User: The target is a DUF6933 domain-containing protein from Paenibacillus.

Target sequence: MLIFKATKDTLKDLKIQPGTVGKSDLFFCWHVNIFNLYRKKHYVFMNDLTRLSLTVTGIRSGQNQKLKELFLNGLDGIIDLSIRL

Starting minibinder: NKYEIFIIEEPVKGDPNAKILYIMRRPKGASPDAPPELLQPFPSMDPDIGKKIAKVYVDFLKENYPDLSPKEMGGVQKELQEYAVKKLNQ

Here is the predicted structure of the unmutated complex.
Amino acid sequence: MLIFKATKDTLKDLKIQPGTVGKSDLFFCWHVNIFNLYRKKHYVFMNDLTRLSLTVTGIRSGQNQKLKELFLNGLDGIIDLSIRL
Amino acid sequence: NKYEIFIIEEPVKGDPNAKILYIMRRPKGASPDAPPELLQPFPSMDPDIGKKIAKVYVDFLKENYPDLSPKEMGGVQKELQEYAVKKLNQ
């Protein structure tokens, strides 16, 4: 289960309700922040346990599903590079 | 300066308009067979914008943190974001 911890502005942008982290492992917890450039949104994810960072760029308003897809593709890419490299 | 920092690009399966950029490091003078280390993945819905931001990150790292390790990347993320916004807005 993936848990996202975000600033109030980022939660508003993602249109998600603020959640509490109960007994979940920090490995599944990510802090999310956002910055804007070129009229697009760019999301920075930082893992609470590993401190791994991943930035998804070029997201337009209303593309939350694409954001999730690219985040997961980024995670898969980390694993794939670790195996191939 | 012990490391070179560079970007590689790979396609996203099933999405011709997206790419995954990876910011990588490798020791200078290392064997071509030595595996590089991943500093940060950079998936992008708009590869032209993603490349501009990733390149600014690389430029900043080369100038200010040329030997930064993968585990230290989280500690510089705010600086990277602020620099990219400042640089690319003007």

The structures and binding outcomes here are all predictions, with no experimental measurements behind them.

Round 1 is Q81M, in binder helix 2, where Q81 rests against target F35 and V44. Is the binder worse after this change?

Expert: No, it is predicted to bind better. M81 keeps both contacts and adds target N33. Methionine's flexible, nonpolar side chain probably suits this largely hydrophobic patch. The variant becomes the parent, the design that the next change builds on.

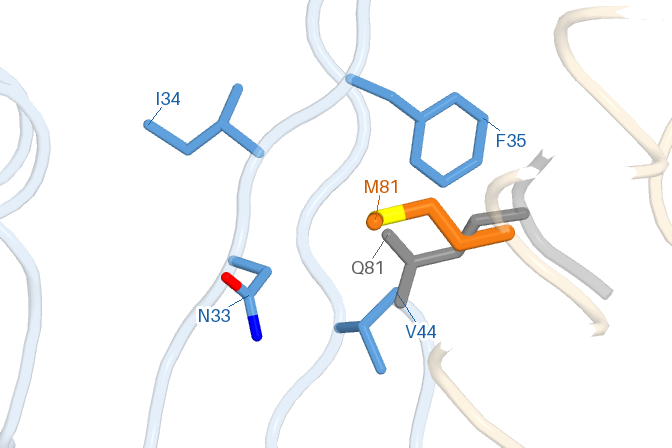
Q81M beside target N33, F35 and V44, with the old side chain gray, the new one orange and target residues blue. Here and below, any dashes link polar atoms that lie close in one sampled model; the text goes by what most predictions agree on, which may be fewer bonds.

User: Binder P41, in strand 3, touches target L54, G74 and I78 and makes a backbone hydrogen bond with T55. Does P41W compromise recognition?

Expert: Yes, predicted recognition suffers badly. W41 retains those contacts and reaches target N73, but binder V12, I20 and Y22 lose their respective contacts with target L70, N73 and G77. The bulky indole may push neighboring binder residues off this target helix. P41 stays.

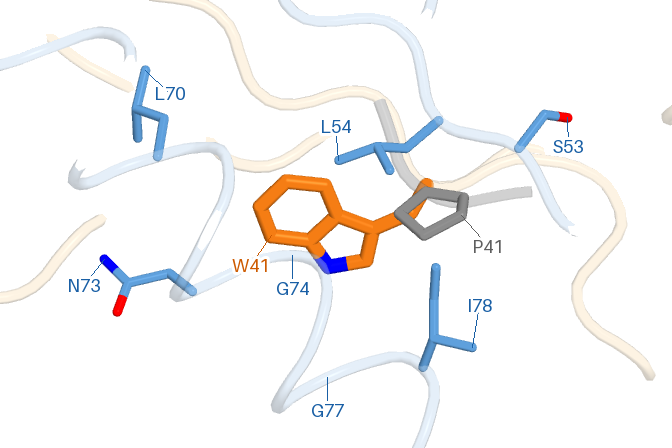
P41W among target L54, N73, G74 and I78.

User: Binder loop residue M45 lies against target G58, I59, K66 and L70, with a backbone hydrogen bond to T57. Quick question: does M45D improve binding?

Expert: No, predicted binding is far worse, and M45 stays. No reliable bound structure emerges, so there are no new contacts to interpret. Placing a charge beside nonpolar target residues may be too costly in this parent.

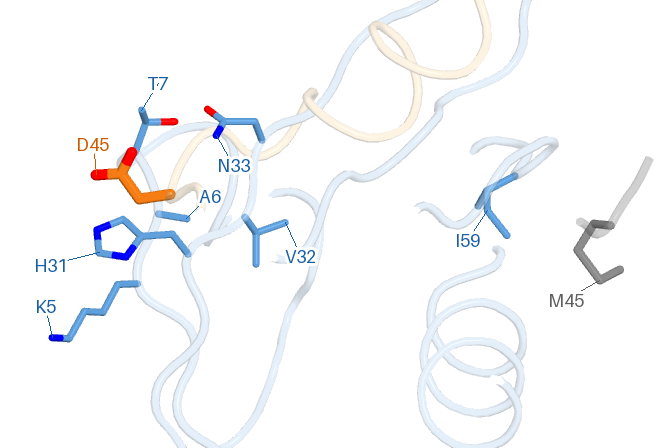
M45D overlaid on the parent's pose, with target K5, H31, N33 and I59 among the residues drawn.

User: In binder strand 3, P43 touches target V56 and L70 and bonds to the backbone of T57. What is the net effect of P43V?

Expert: A net gain in predicted binding. V43 keeps target L70 and T57, loses V56 and adds a backbone hydrogen bond with T55. Valine has the backbone NH that proline lacks, which probably improves pairing with the target strand. Nearby contacts also shift: binder Y22 now bonds to the backbone of target G77, and binder M24 meets target L81. P43V joins the parent.

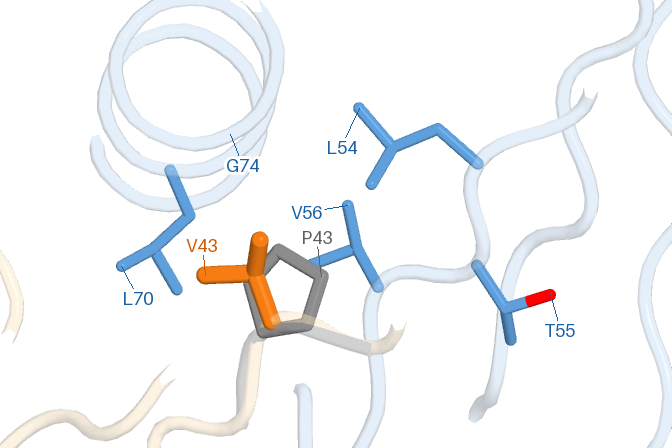
P43V near target T55, V56 and L70.

User: Besides that bond to target G77, Y22 in binder strand 2 leans on target L81. Is Y22M worth synthesizing for tighter binding?

Expert: No, it is expected to bind worse. M22 touches target I78 and L81 but loses the hydrogen bond, while binder M24 and L38 both lose target L81. Tyrosine's hydroxyl and ring may help organize this cluster. Y22 stays.

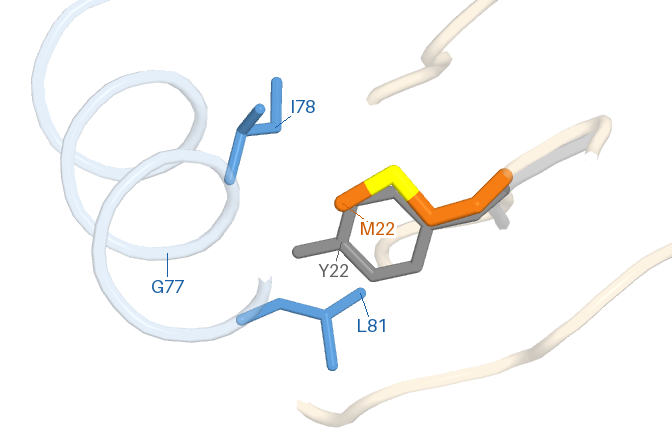
Y22M beside target G77, I78 and L81.

User: A84, in binder helix 2, only grazes target L37. Evaluate the effect of A84V on affinity.

Expert: There is no discernible effect on computed affinity. V84 reaches target F35, but binder I53, M81 and V85 already contact that ring, so further coverage may add little. The parent keeps A84.

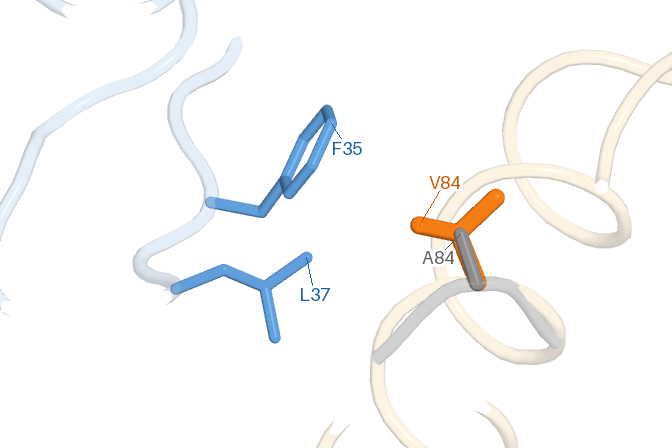
A84V next to target F35 and L37.

User: Round 7 is F42Y, in binder strand 3, where F42 rests on target T55. Does the variant bind worse than the parent?

Expert: Yes, it is predicted to bind far worse. Y42 touches target T55 and T57, while binder I53 loses target F35 and binder M81 loses target N33. The added hydroxyl may be hard to accommodate, although these shifts don't clearly explain so large a drop. F42 stays.

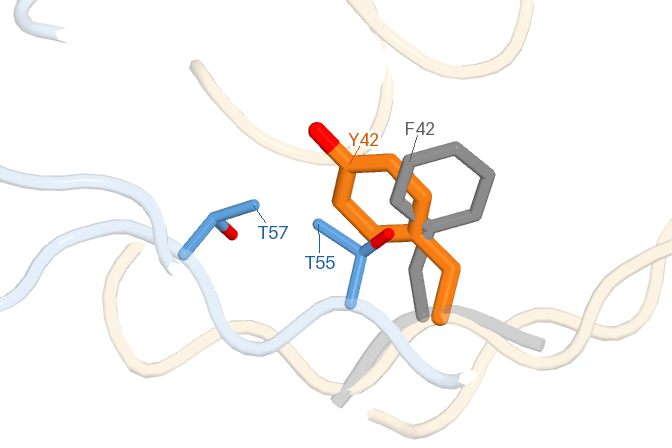
F42Y alongside target T55 and T57.

User: Binder V43 pairs with the backbone of target T55 and T57 and touches L70. Does V43L compromise recognition?

Expert: No, modelled recognition is essentially unaffected. L43 keeps those interactions and adds target V56, N73 and G74, but losses elsewhere include the salt bridge from binder D15 to target K66. Backbone pairing, which valine and leucine both provide, seems to matter more than extra bulk. V43 stays.

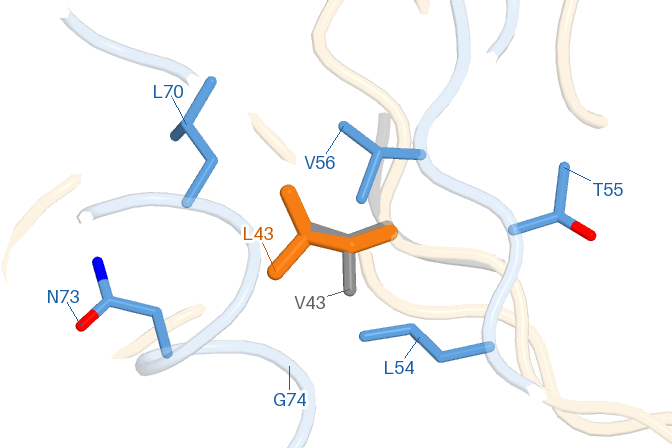
V43L among target V56, L70, N73 and G74.

User: L38, in binder strand 3, sits against target I78 and L81. Does L38E make it bind better?

Expert: No, predicted binding falls sharply. E38 still touches target I78 but loses L81. A carboxylate probably pays heavily for shedding water beside these nonpolar side chains. The parent keeps L38.

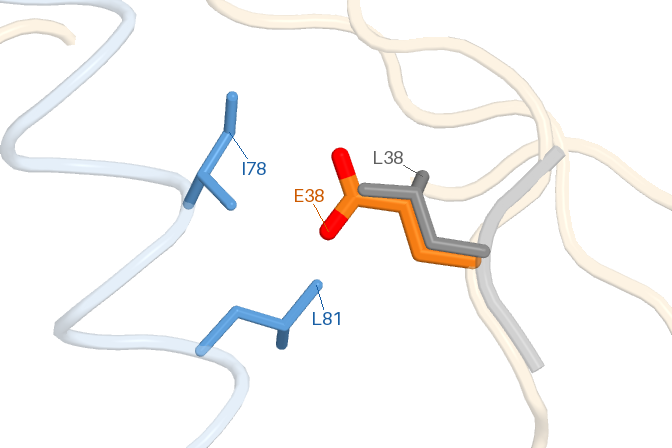
L38E beside target I78 and L81.

User: K71, in binder helix 2, has no consistent contact with the target. What is the net effect of K71A?

Expert: No net effect on binding is predicted. A71 makes no lasting contact either, so this side chain probably contributes little to the interface. The change is not carried forward.

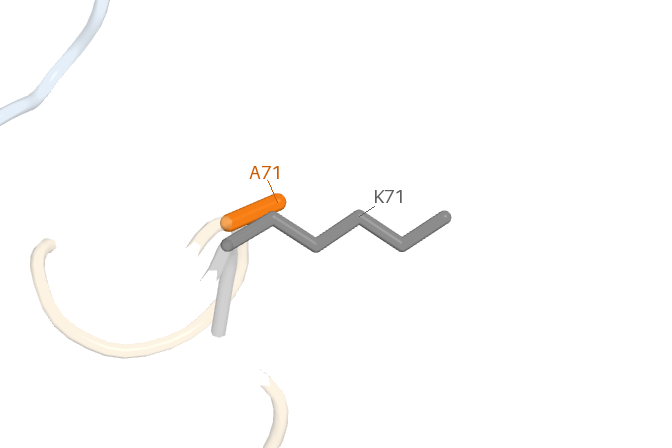
K71A, with no target residue near enough to draw.

User: Y57, in binder helix 1, just brushes target F35. If I want tighter binding, is Y57D worth making?

Expert: No, it is expected to bind far worse, and its placement on the target is uncertain. That faint original contact doesn't explain the loss. Tyrosine may support the binder's own fold, which a charged residue poorly suited to helices could disturb. Y57 stays.

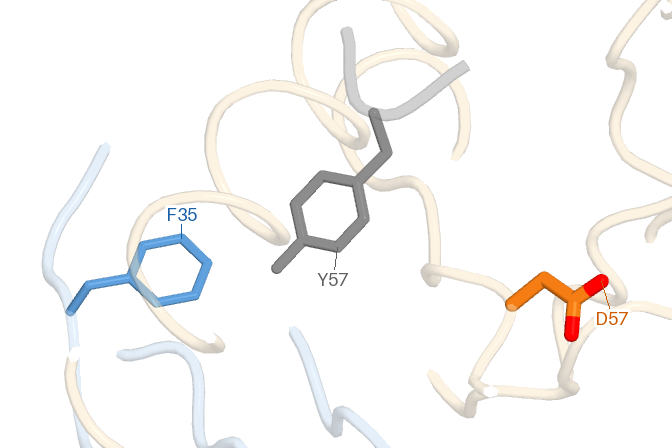
Y57D overlaid on the parent's pose, near target F35.

User: Binder M45 currently touches target I59, Q63, K66 and L70 and bonds to the backbone of T57. Evaluate the effect of M45D on this parent's affinity.

Expert: Predicted affinity increases. D45 keeps the bond to target T57 and the contacts with K66 and L70, and forms a salt bridge with K66. This parent differs from the one in round 3 only by P43V, so the result depends on that change. Firmer strand pairing plausibly holds the loop where aspartate can use the target's positive charge. M45D joins the parent.

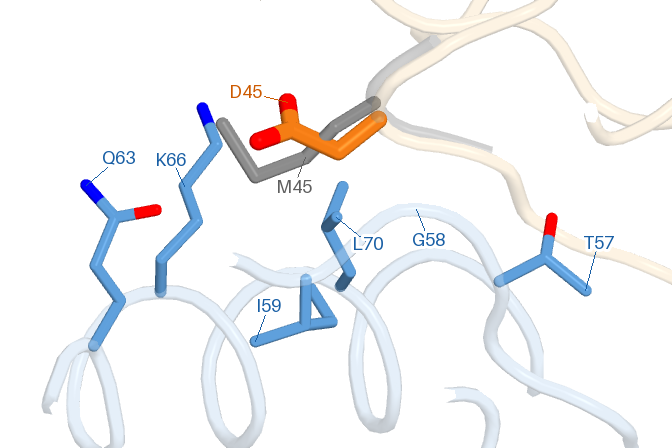
M45D among target T57, I59, Q63, K66 and L70.

User: Binder M81 contacts target N33, F35 and V44. Is the binder worse after M81Q, which restores the starting residue?

Expert: No, it is predicted to bind about the same. Q81 touches target F35 and V44 and hydrogen-bonds to N33, which may offset the loss of nonpolar surface. Methionine's earlier advantage thus seems to depend on the rest of the design. M81 stays.

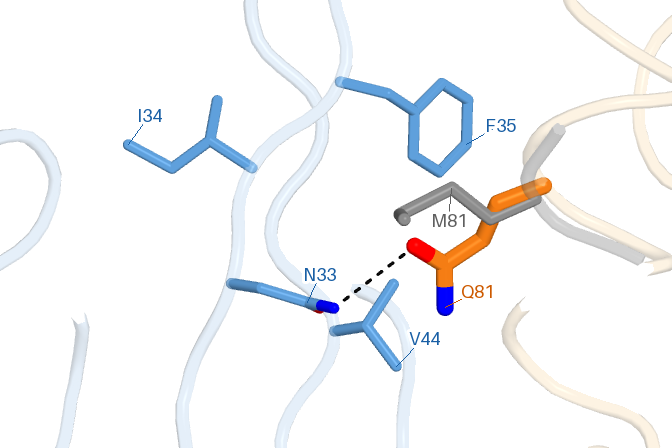
M81Q beside target N33, F35 and V44.

User: Binder P41 now lies against target S53, L54 and I78, still bonded to the backbone of T55. Does P41F compromise recognition?

Expert: Yes, predicted recognition is severely compromised. F41 gains target G74 and G77, but binder Y22 loses its bond to target G77, and binder M24 and V43 lose target L81 and V56, respectively. As with tryptophan, a large ring appears to crowd its neighbors. P41 stays.

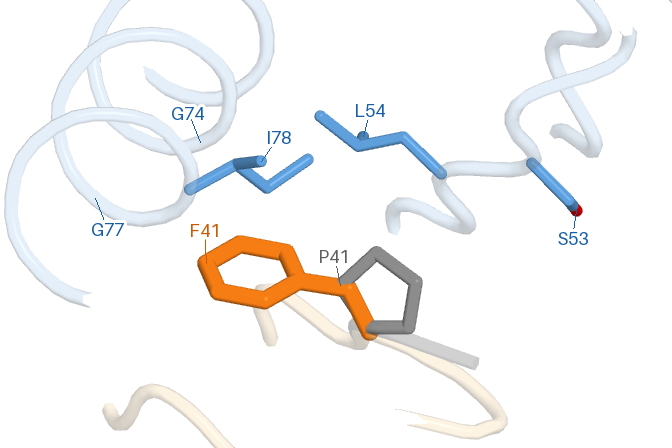
P41F among target L54, G74, G77 and I78.

User: Binder F42 lies across target T55 and T57 in this parent. Quick question: does F42Q improve binding?

Expert: No, computed binding is far weaker, and the variant has no dependable docked structure to read contacts from. Together with F42Y, this suggests that the position prefers a fully nonpolar ring. F42 stays.

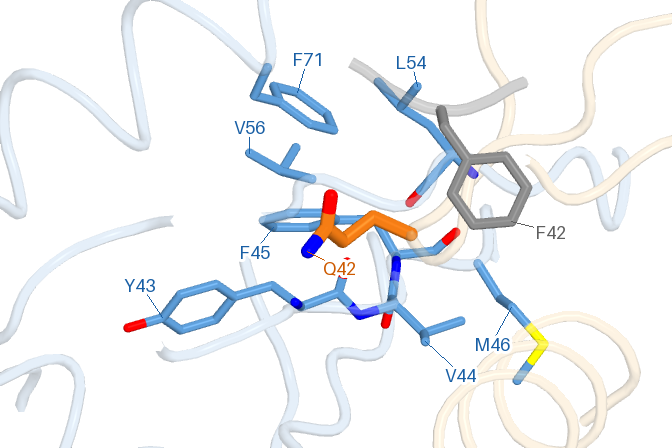
F42Q overlaid on the parent's pose, with target V44, M46, L54 and V56 among the residues drawn.

User: G74, in binder helix 2, makes only glancing contact with target M46. What is the net effect of G74A?

Expert: A net gain in predicted binding. A74 settles against target M46. Its methyl group probably fills a small gap, and alanine may also steady the helix relative to flexible glycine. G74A is kept.

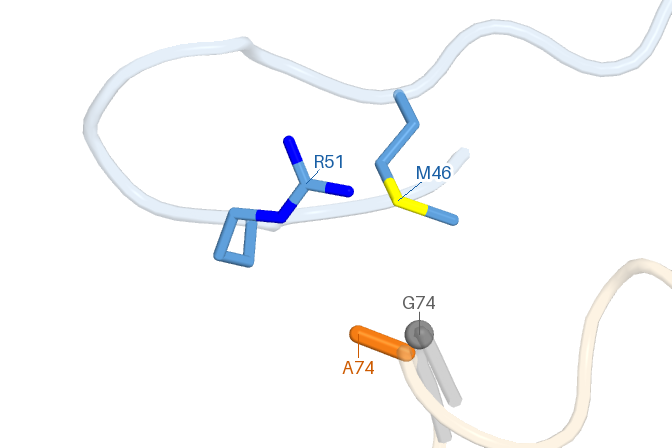
Binder G74A near target M46 and R51.

User: Which design is best overall, and what does this target want from a binder?

Expert: The best carries P43V, M45D, G74A and Q81M, and is predicted to bind far better than the start, with a confidently modelled interface.

Final sequence: NKYEIFIIEEPVKGDPNAKILYIMRRPKGASPDAPPELLQPFVSDDPDIGKKIAKVYVDFLKENYPDLSPKEMAGVQKELMEYAVKKLNQ

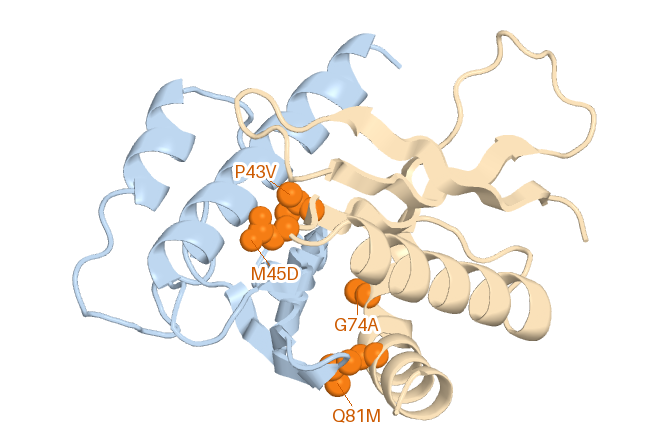
The whole final complex, with the target pale blue, the binder pale orange and side chains that differ from the start as orange spheres.

The predictions favor a binder strand paired with the backbone of target T55 and T57, with compact proline at binder position 41, phenylalanine at 42, and valine or leucine supplying a backbone NH at 43. Aspartate at 45 is favored beside target K66 when the binder has V43, but strongly disfavored when it has P43.

Around that strand, they favor mostly nonpolar contacts. Binder L38 covers target I78 and L81, and binder Y22 adds a hydrogen bond to target G77. Binder I53, M81 and V85 gather around target F35, though glutamine can also serve at 81, and binder A74 meets target M46.

They argue against large aromatics at binder position 41, polar groups at 42, acidic residues at 38 or 57, and trading Y22 for methionine. Enlarging binder V43 to leucine or A84 to valine adds contacts but brings no predicted gain in binding.